Scientist: The target is an HTH cro/C1-type domain-containing protein from the Patescibacteria group: MKIKNITKKTLPPTVSVDEITSDFNDEDWKAVENERKYYNLVVSLRDLRHKIGLTQKELAEKANLPRATIIKVESGKRNATLETLMHMAQAMGKDLMVGLR

The starting antibody Fv, numbered sequentially along each chain, is: VH: DVQLQESGPSLVKPSQTLSLTCSVTGDSISNDSWSWIRKFPGNRLEYMGYVFNERNIYYNPSLKSRISITRDTSKNQYYLDLNSVTTEDTATYYCANGPLVYWGQGTLVTVSA VL: DIVLTQSPATLSVTPGNSVSLSCRASQSVSKFLHWYQQKSHESPRLLIKAASTLQSGIPSRFSGSGSGTDFTLSINSVETEDFGMYFCQQALQLPTTFGGGTKLEIK

Modelled complex:
């Protein structure tokens, strides 16, 4: 999630977005889009937690997960399991819907 | 046991930059979003914005050209800068966590010549 | 921006009596509405979150109800420490917005 964010120019200070992406093929661009989709899901979960007024500790208790897990998921720095994301959503009164197309 | 405390000047002259610091204990500021809110004379509350990291920052559109919210995770502090202030920026300024559960005590900033 | 209108602006009550405070939103905020108490020279204190959920540590004489545009904070048997300002906050949309407040004062 955090490694390359080419739409907001948050790349490492030693390189520009164009320099990093100049060699990108179709698989590289697909990986960037998938990372962005996951990040948007994580931001949506954090936003929902804020909307309902839950601290990270309170969400952890409701979801029966360690607080450190909530923090790491919301940071977007590593992929969470589907089960973890489902438990977080369920603790906030939502169902995580997943499909293939 | 999350505690927030505002610090900075209580008096700022018109056209200057209002700069405040929020010191956080009991949690790392890198873990969540952190907000600034102000209360004007007459009890009107205004949400100013939040910072999560350099790529996830929100500013109230009413303040967008004048406001900057930044953080220093090594000091566990985050900051408010409000440029080009007028007397209408006189208010009590609060820092708070993302879901607005924990608030600082507030600091009155008066903008006067 | 979503406008929250609180009524009444001031509510005078004798301790021991019960009161209800109103917050009306300019458009639906679903259940994403919170209630705060603010006493003189203090920071806001979260009372009710998500319309009806009592915050940990808040006395059970406080309760909240409503959804959509019409919300109520109820205080059963008002105590002397309850006097002060009460604000509602909508958390559905940024910028989050607050009502103008209701001052609860001794009759």
């Amino acid at each position: 999630m955090k490694i390359k964010n080419i739409t907001k120019k948050t790349l490492p200070p030693t390189v520009s977005v164009d320099e990093i992406t100049s060699d990108f093929n179709d698989e590289d661009w697909k990986a960037v889009e998938n990372e962005r989709k996951y990040y948007n899901l994580v931001v949506s979960l954090r936003d929902l937690r804020h909307k309902i007024g839950l601290t990270q500790k309170e969400l952890a208790e409701k979801a029966n997960l360690p607080r450190a897990t909530i923090i790491k998921v919301e940071s977007g720095k590593r992929n969470a399991t589907l089960e973890t994301l489902m438990h977080m959503a369920q603790a906030m009164g939502k169902d995580l819907m997943v499909g293939l197309r | 046991d999350v505690q927030l405390q505002e610090s900075g000047p209580s008096l700022v002259k018109p056209s200057q930059t209002l700069s405040l610091t929020c010191s956080v204990t009991g949690d790392s500021i890198s873990n969540d979003s952190w907000s600034w809110i102000r209360k004007f004379p007459g009890n009107r509350l205004e949400y100013m914005g939040y910072v999560f990291n350099e790529r996830n920052i929100y500013y109230n559109p009413s303040l967008k050209s004048r406001i900057s919210i930044t953080r220093d995770t090594s000091k566990n502090q985050y900051y408010l800068d409000l440029n080009s202030v007028t007397t209408e920026d006189t208010a009590t300024y609060y820092c708070a966590n993302g879901p607005l559960v924990y608030w600082g005590q507030g600091t009155l900033v008066t903008v006067s010549a | 921006d979503i406008v929250l209108t609180q009524s009444p602006a001031t509510l005078s009550v004798t301790p021991g009596n019960s009161v209800s405070l109103s917050c009306r939103a300019s458009q639906s905020v679903s259940k994403f509405l919170h209630w705060y108490q603010q006493k003189s020279h203090e920071s806001p204190r979260l009372l009710i979150k998500a319309a009806s959920t009592l915050q940990s540590g808040i006395p059970s004489r406080f309760s909240g109800s409503g959804s959509g545009t019409d919300f109520t904070l109820s205080i059963n048997s008002v105590e002397t420490e309850d006097f002060g300002m009460y604000f509602c906050q909508q958390a559905l949309q940024l910028p989050t917005t607050f009502g103008g407040g209701t001052k609860l004062e001794i009759k």

Colleague: All structures and binding outcomes here are computed, and none is measured.

Scientist: What happens with arginine in place of heavy-chain Gly98 and glycine in place of light-chain Phe32?

Colleague: That mutant is predicted to bind far worse than the starting design, our template, and has no reliable pose. In CDR-L1, Phe32 rests against the target's helical Leu48, Lys51 and Ile52, which glycine cannot cover. Arginine in CDR-H3 may also crowd target His50.

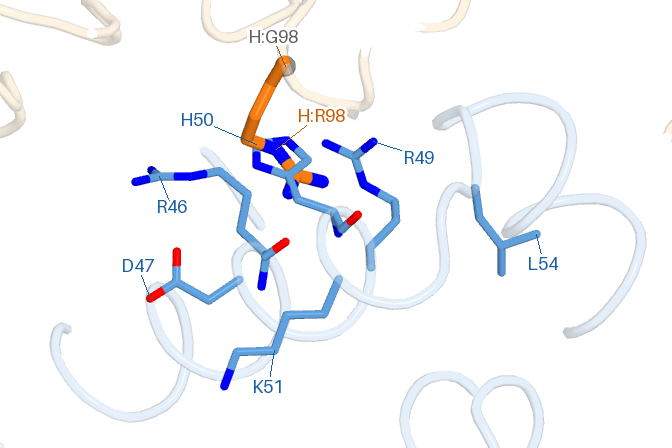
Arginine (orange) replaces heavy-chain Gly98 (gray), overlaid on the template pose near target Asp47 and His50 (blue). Here and below, any dashes link polar atoms that lie close in one sampled model; the text counts only contacts that most of the models share.

Scientist: And tyrosine in place of heavy-chain Asp27, with asparagine in place of heavy-chain Asp32?

Colleague: Predicted binding is far worse, with no dependable pose. These CDR-H1 aspartates form salt bridges with target Arg67 and Arg49, respectively, so losing both charges is a plausible cause.

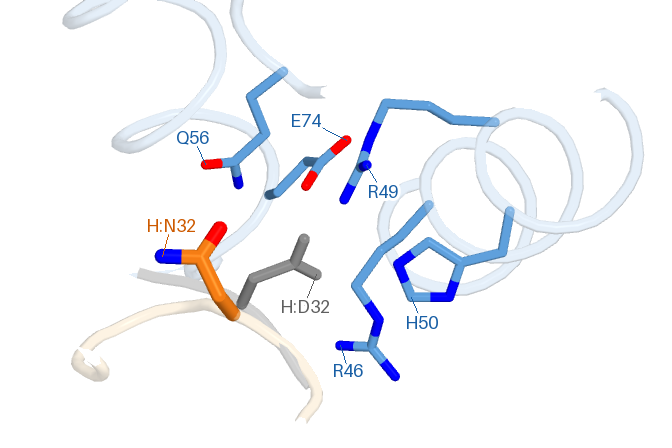
Asparagine replaces heavy-chain Asp32, overlaid on the template pose near target Arg49 and His50.

Scientist: What about glutamate in place of heavy-chain Asn31 and methionine in place of heavy-chain Phe52?

Colleague: It is predicted to bind far worse, and its placement is uncertain. Asn31 makes a backbone hydrogen bond with target Gln56 and touches Ile71, while Phe52 in CDR-H2 lies against target Arg46. Flexible replacements may fit less snugly.

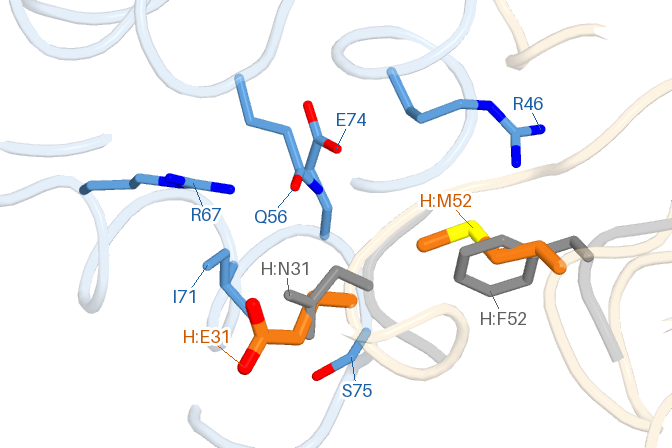
Glutamate and methionine replace heavy-chain Asn31 and Phe52 near target Arg46, Gln56 and Ile71.

Scientist: Suppose we put glutamate and aspartate in place of heavy-chain Asp27 and Asn31, and isoleucine and tyrosine in place of light-chain Phe32 and Lys49?

Colleague: Far worse binding is predicted, without a clear pose. Framework Lys49 hydrogen-bonds to the target's Gly53 backbone and pairs with its Glu58. Tyrosine cannot keep that salt bridge, though any of the four substitutions could contribute.

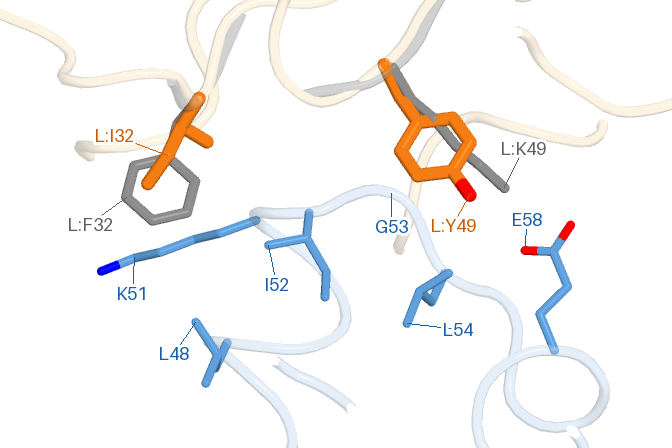
Isoleucine and tyrosine replace light-chain Phe32 and Lys49, overlaid near target Ile52 and Glu58.

Scientist: How about tyrosine in place of heavy-chain Ser33 and phenylalanine in place of heavy-chain Tyr58?

Colleague: The mutant is predicted to bind far worse and cannot be placed reliably. Ser33 in CDR-H1 only grazes target Arg46 and His50, and there may be no room for a ring. Tyr58 has no consistent contact to lose.

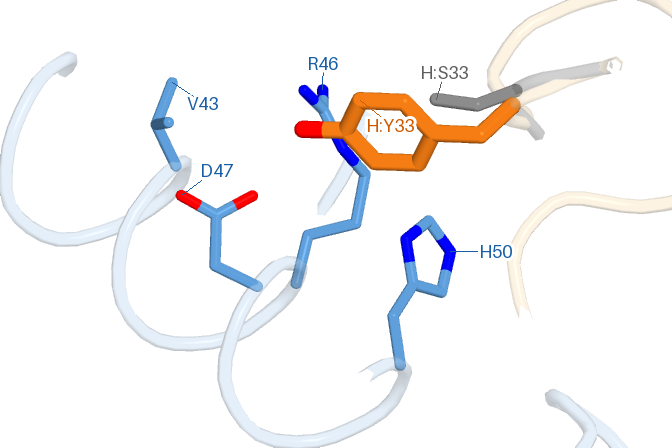
Tyrosine replaces heavy-chain Ser33, overlaid near target Arg46 and His50.

Scientist: What of tyrosine, lysine, glycine and arginine in place of heavy-chain Asp32, Arg55, Asn56 and Tyr102, respectively?

Colleague: Predicted binding is far worse, with the pose unresolved. Arg55 is peripheral, but this removes Asp32's charge beside target Arg49, Asn56's hydrogen-bonding group beside target Tyr39 and Arg46, and Tyr102's ring on target Thr55. Their effects cannot be separated.

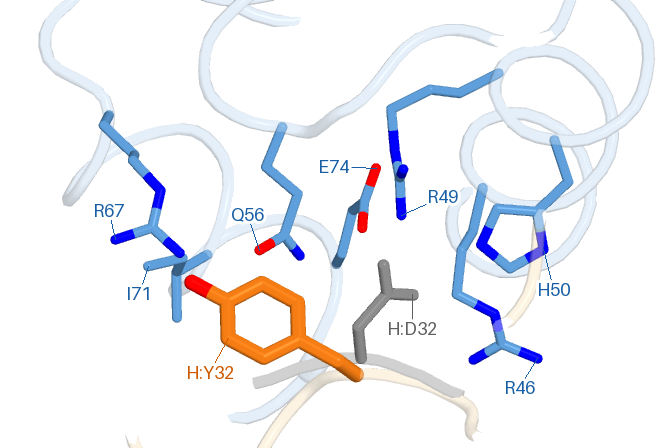
Tyrosine replaces heavy-chain Asp32, overlaid near target Arg49, His50 and Gln56.

Scientist: And arginine in place of heavy-chain Ser33, with phenylalanine in place of heavy-chain Tyr50?

Colleague: This is predicted to bind far worse, with no trustworthy pose. Both original residues brush target Arg46, which might repel an incoming arginine.

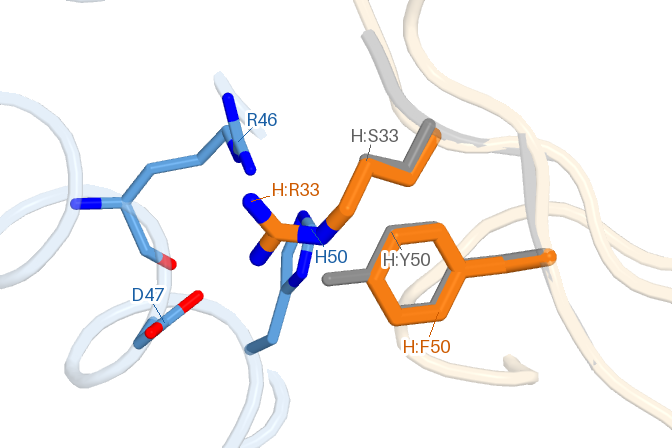
Arginine and phenylalanine replace heavy-chain Ser33 and Tyr50, overlaid near target Arg46 and Asp47.

Scientist: What about valine in place of heavy-chain Ile29 and tyrosine in place of light-chain Phe32?

Colleague: It is predicted to bind far better and becomes the template. Heavy-chain position 29, in CDR-H1, makes no lasting contact either way. Tyr32 keeps a ring against target Lys51 and Ile52 but loses Leu48, so the contacts do not explain the gain.

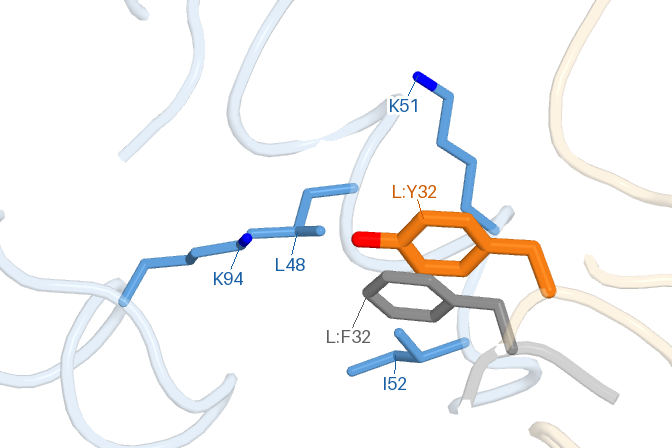
Tyrosine replaces light-chain Phe32 near target Leu48, Lys51 and Ile52.

Scientist: How does methionine in place of heavy-chain Pro99 fare, with aspartate in place of light-chain Leu94?

Colleague: Binding is predicted to be worse. In CDR-H3, Met99 keeps target His50 and Gly53 but trades Leu54 for Thr55, which heavy-chain Tyr102 stops touching. Asp94 gains hydrogen bonds to the backbone of target Met1 and Lys2, apparently without compensating.

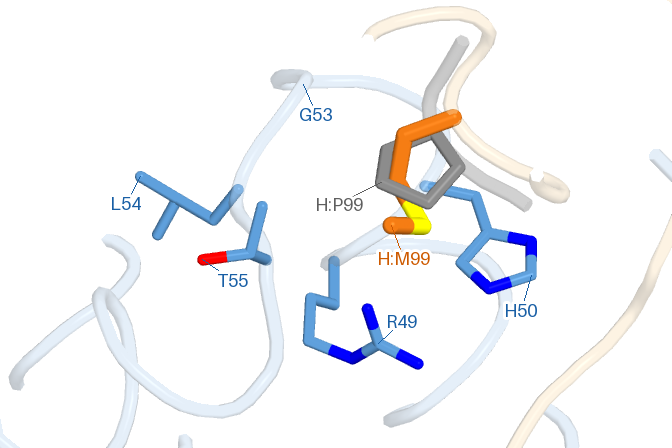
Methionine replaces heavy-chain Pro99 near target His50, Leu54 and Thr55.

Scientist: And proline, arginine, asparagine and phenylalanine in place of heavy-chain Asp27, Asn31, Asp32 and Tyr58?

Colleague: That is predicted to bind far worse, with no settled pose. The acidic partners of target Arg67 and Arg49 disappear and a positive charge arrives, probably a poor match for those arginines.

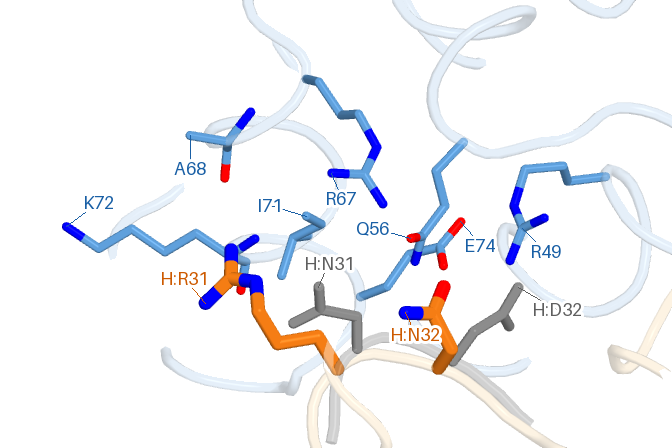
Arginine and asparagine replace heavy-chain Asn31 and Asp32, overlaid near target Arg49, Arg67 and Ile71.

Scientist: What about alanine and aspartate in place of heavy-chain Ser33 and Asn56, with phenylalanine in place of both light-chain Tyr32 and Leu33?

Colleague: The prediction is far worse binding and an uncertain pose. The ring against target Lys51 and Ile52 loses its hydroxyl, as does the side chain grazing target Arg46 and His50. Either might matter, but neither is tested alone.

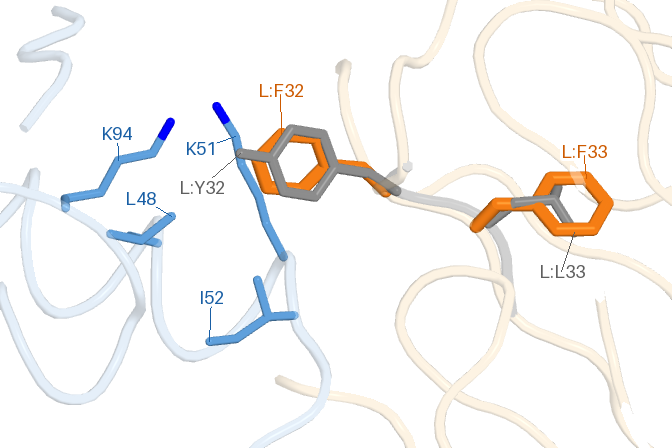
Phenylalanines replace light-chain Tyr32 and Leu33, overlaid near target Lys51 and Ile52.

Scientist: Suppose aspartate goes in place of heavy-chain Asn56, with glutamate, phenylalanine and asparagine in place of light-chain Ser30, Leu33 and Leu92?

Colleague: This mutant is predicted to bind better, and all four substitutions enter the template. In CDR-H2, Asp56 exchanges hydrogen bonds to target Tyr39 and Arg46 for a salt bridge with Arg46. In CDR-L3, Asn92 makes a backbone hydrogen bond with target Lys51, which leucine only brushes, and light-chain Tyr32 now reaches target Leu48. Glu30 and Phe33 make no stable contact. Since Asp56 and Phe33 also appear in the previous mutant, they guarantee no gain.

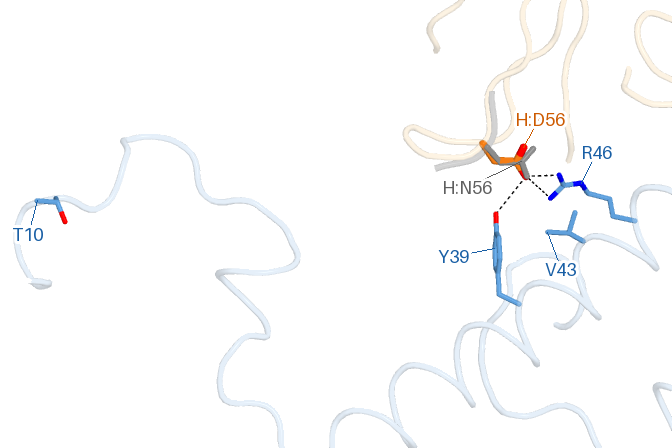
Aspartate replaces heavy-chain Asn56 near target Tyr39 and Arg46.

Scientist: What of arginine in place of heavy-chain Gly98 and glutamate in place of light-chain Tyr32?

Colleague: It is predicted to bind worse. Arg98 pairs with target Asp47 and leans on His50, but sits near the like-charged Arg46. Glu32 keeps only target Lys51, leaving the hydrophobic Leu48 and Ile52, which probably prefer a ring. Light-chain Lys49 also loses its hydrogen bond to target Gly53.

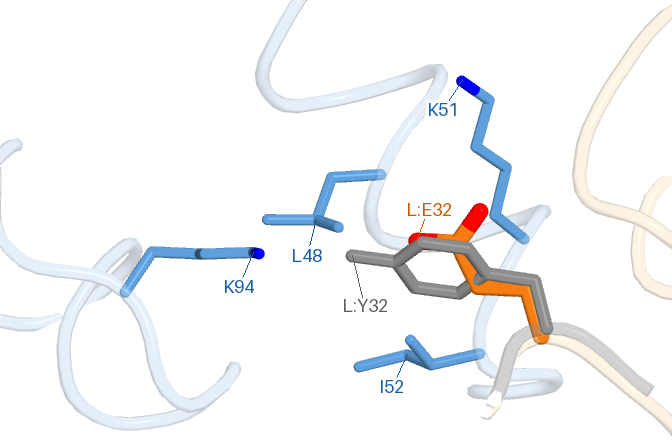
Glutamate replaces light-chain Tyr32 near target Leu48, Lys51 and Ile52.

Scientist: And glutamine in place of heavy-chain Asn31, with phenylalanine in place of light-chain Lys49?

Colleague: Predicted binding is worse. Gln31 preserves the contacts with target Gln56 and Ile71, so suspicion falls on Phe49. It touches target Leu54 but gives up the Glu58 salt bridge and the Gly53 hydrogen bond.

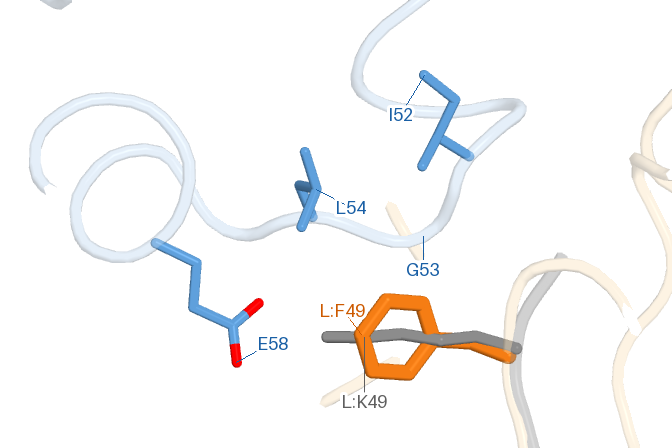
Phenylalanine replaces light-chain Lys49 near target Gly53, Leu54 and Glu58.

Scientist: In the heavy chain, how about serine in place of both Asp27 and Asn31, leucine in place of Phe52 and histidine in place of Tyr102?

Colleague: The combination is predicted to bind worse. Ser31 keeps its contacts, but Ser27 loses target Arg67, and the smaller Leu52 and His102 scarcely reach target Arg46 and Thr55. Light-chain Lys49's hydrogen bond goes too.

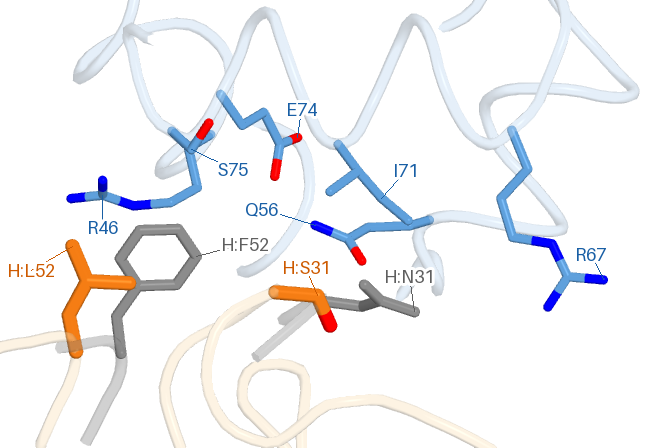
Serine and leucine replace heavy-chain Asn31 and Phe52 near target Arg46, Gln56 and Ile71.

Scientist: What about asparagine in place of both heavy-chain Ser33 and Asp56, with phenylalanine and leucine in place of light-chain Tyr32 and Asn92?

Colleague: Far worse binding is predicted, and the pose moves. Asn33 gains a hydrogen bond to target Arg46, and Phe32 keeps its packing. However, the Arg46 salt bridge and the hydrogen bonds from light-chain positions 92 and 49 vanish, which may outweigh that gain.

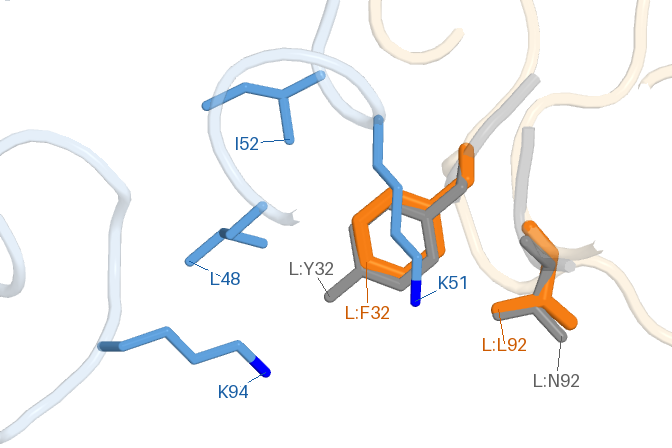
Phenylalanine and leucine replace light-chain Tyr32 and Asn92 near target Leu48 and Lys51.

Scientist: And valine in place of both heavy-chain Phe52 and Pro99, with tyrosine and histidine in place of light-chain Asn92 and Pro95?

Colleague: It is predicted to bind worse. Val52 and Tyr92 keep their contacts, His95 has no steady one, and Val99 trades target Gly53 for Thr55. The cost may be indirect: heavy-chain Tyr102 loses target Thr55, light-chain Tyr32 loses target Leu48, and target His50 switches its hydrogen bond from heavy-chain Asp32 to Ser33.

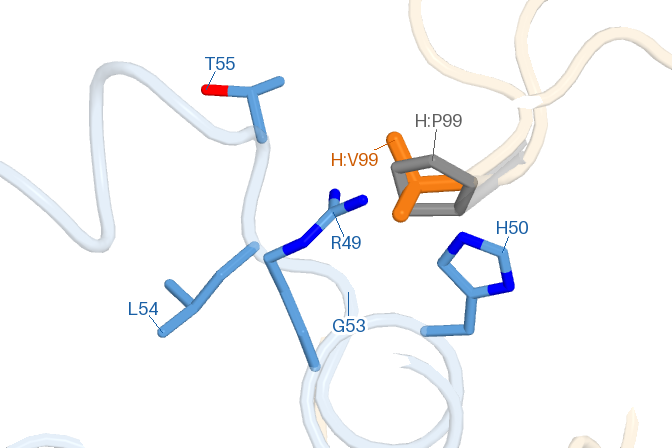
Valine replaces heavy-chain Pro99 near target His50, Gly53 and Thr55.

Scientist: How about valine in place of heavy-chain Phe52, with phenylalanine, leucine and serine in place of light-chain Tyr32, Asn92 and Thr96?

Colleague: Predicted binding is worse. Val52 and Phe32 retain their packing, Ser96 makes no regular contact, and heavy-chain Ser33 gains a hydrogen bond to target His50. Leu92 loses the backbone hydrogen bond with target Lys51, which may contribute.

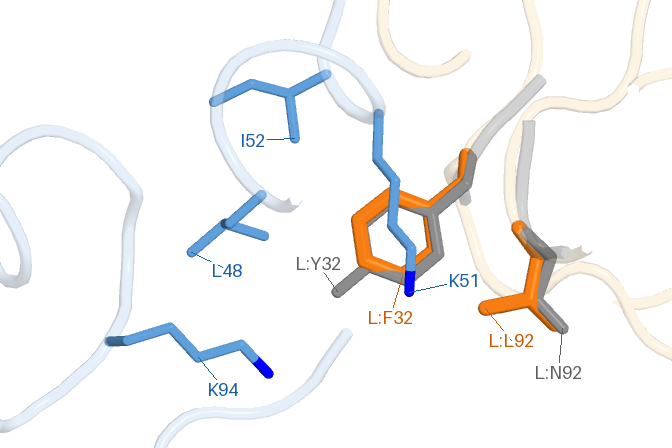
Phenylalanine and leucine replace light-chain Tyr32 and Asn92 near target Lys51 and Ile52.

Scientist: Which design comes out best overall?

Colleague: The template carrying heavy-chain Val29 and Asp56 and light-chain Glu30, Tyr32, Phe33 and Asn92. It is predicted to bind far better than the start, with a confidently modelled interface. Its sequence is: VH: DVQLQESGPSLVKPSQTLSLTCSVTGDSVSNDSWSWIRKFPGNRLEYMGYVFNERDIYYNPSLKSRISITRDTSKNQYYLDLNSVTTEDTATYYCANGPLVYWGQGTLVTVSA VL: DIVLTQSPATLSVTPGNSVSLSCRASQSVEKYFHWYQQKSHESPRLLIKAASTLQSGIPSRFSGSGSGTDFTLSINSVETEDFGMYFCQQANQLPTTFGGGTKLEIK

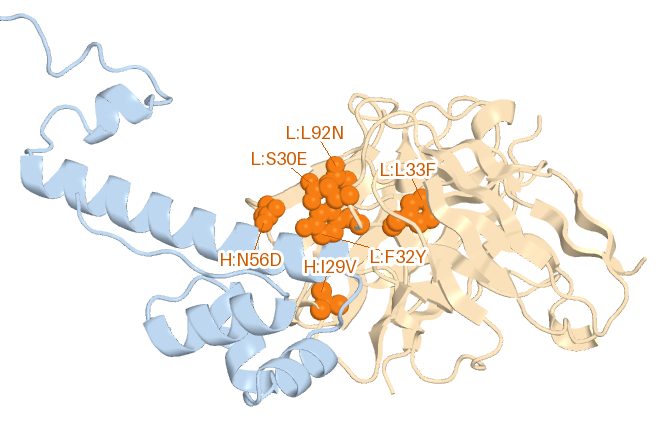
The whole final complex shows the target in pale blue, the binder in pale orange and side chains changed from the start as orange spheres.

Scientist: So what does this target want from a binder?

Colleague: The predictions favor acids facing its helical arginines: heavy-chain Asp27, Asp32 and Asp56 opposite target Arg67, Arg49 and Arg46. They also favor heavy-chain Phe52 against target Arg46, and heavy-chain Pro99, Val101 and Tyr102 along the target's Gly53 to Thr55 loop. In the light chain, they favor a tyrosine ring at 32 over target Leu48, Lys51 and Ile52, asparagine at 92 with its backbone hydrogen bond to target Lys51, and a positive Lys49 for target Glu58.

They disfavor neutralizing those aspartates, replacing heavy-chain Ser33, putting arginine at heavy-chain 98, removing the ring at light-chain 32 or adding one at light-chain 49. Because every mutant combines substitutions, each of these preferences remains an inference.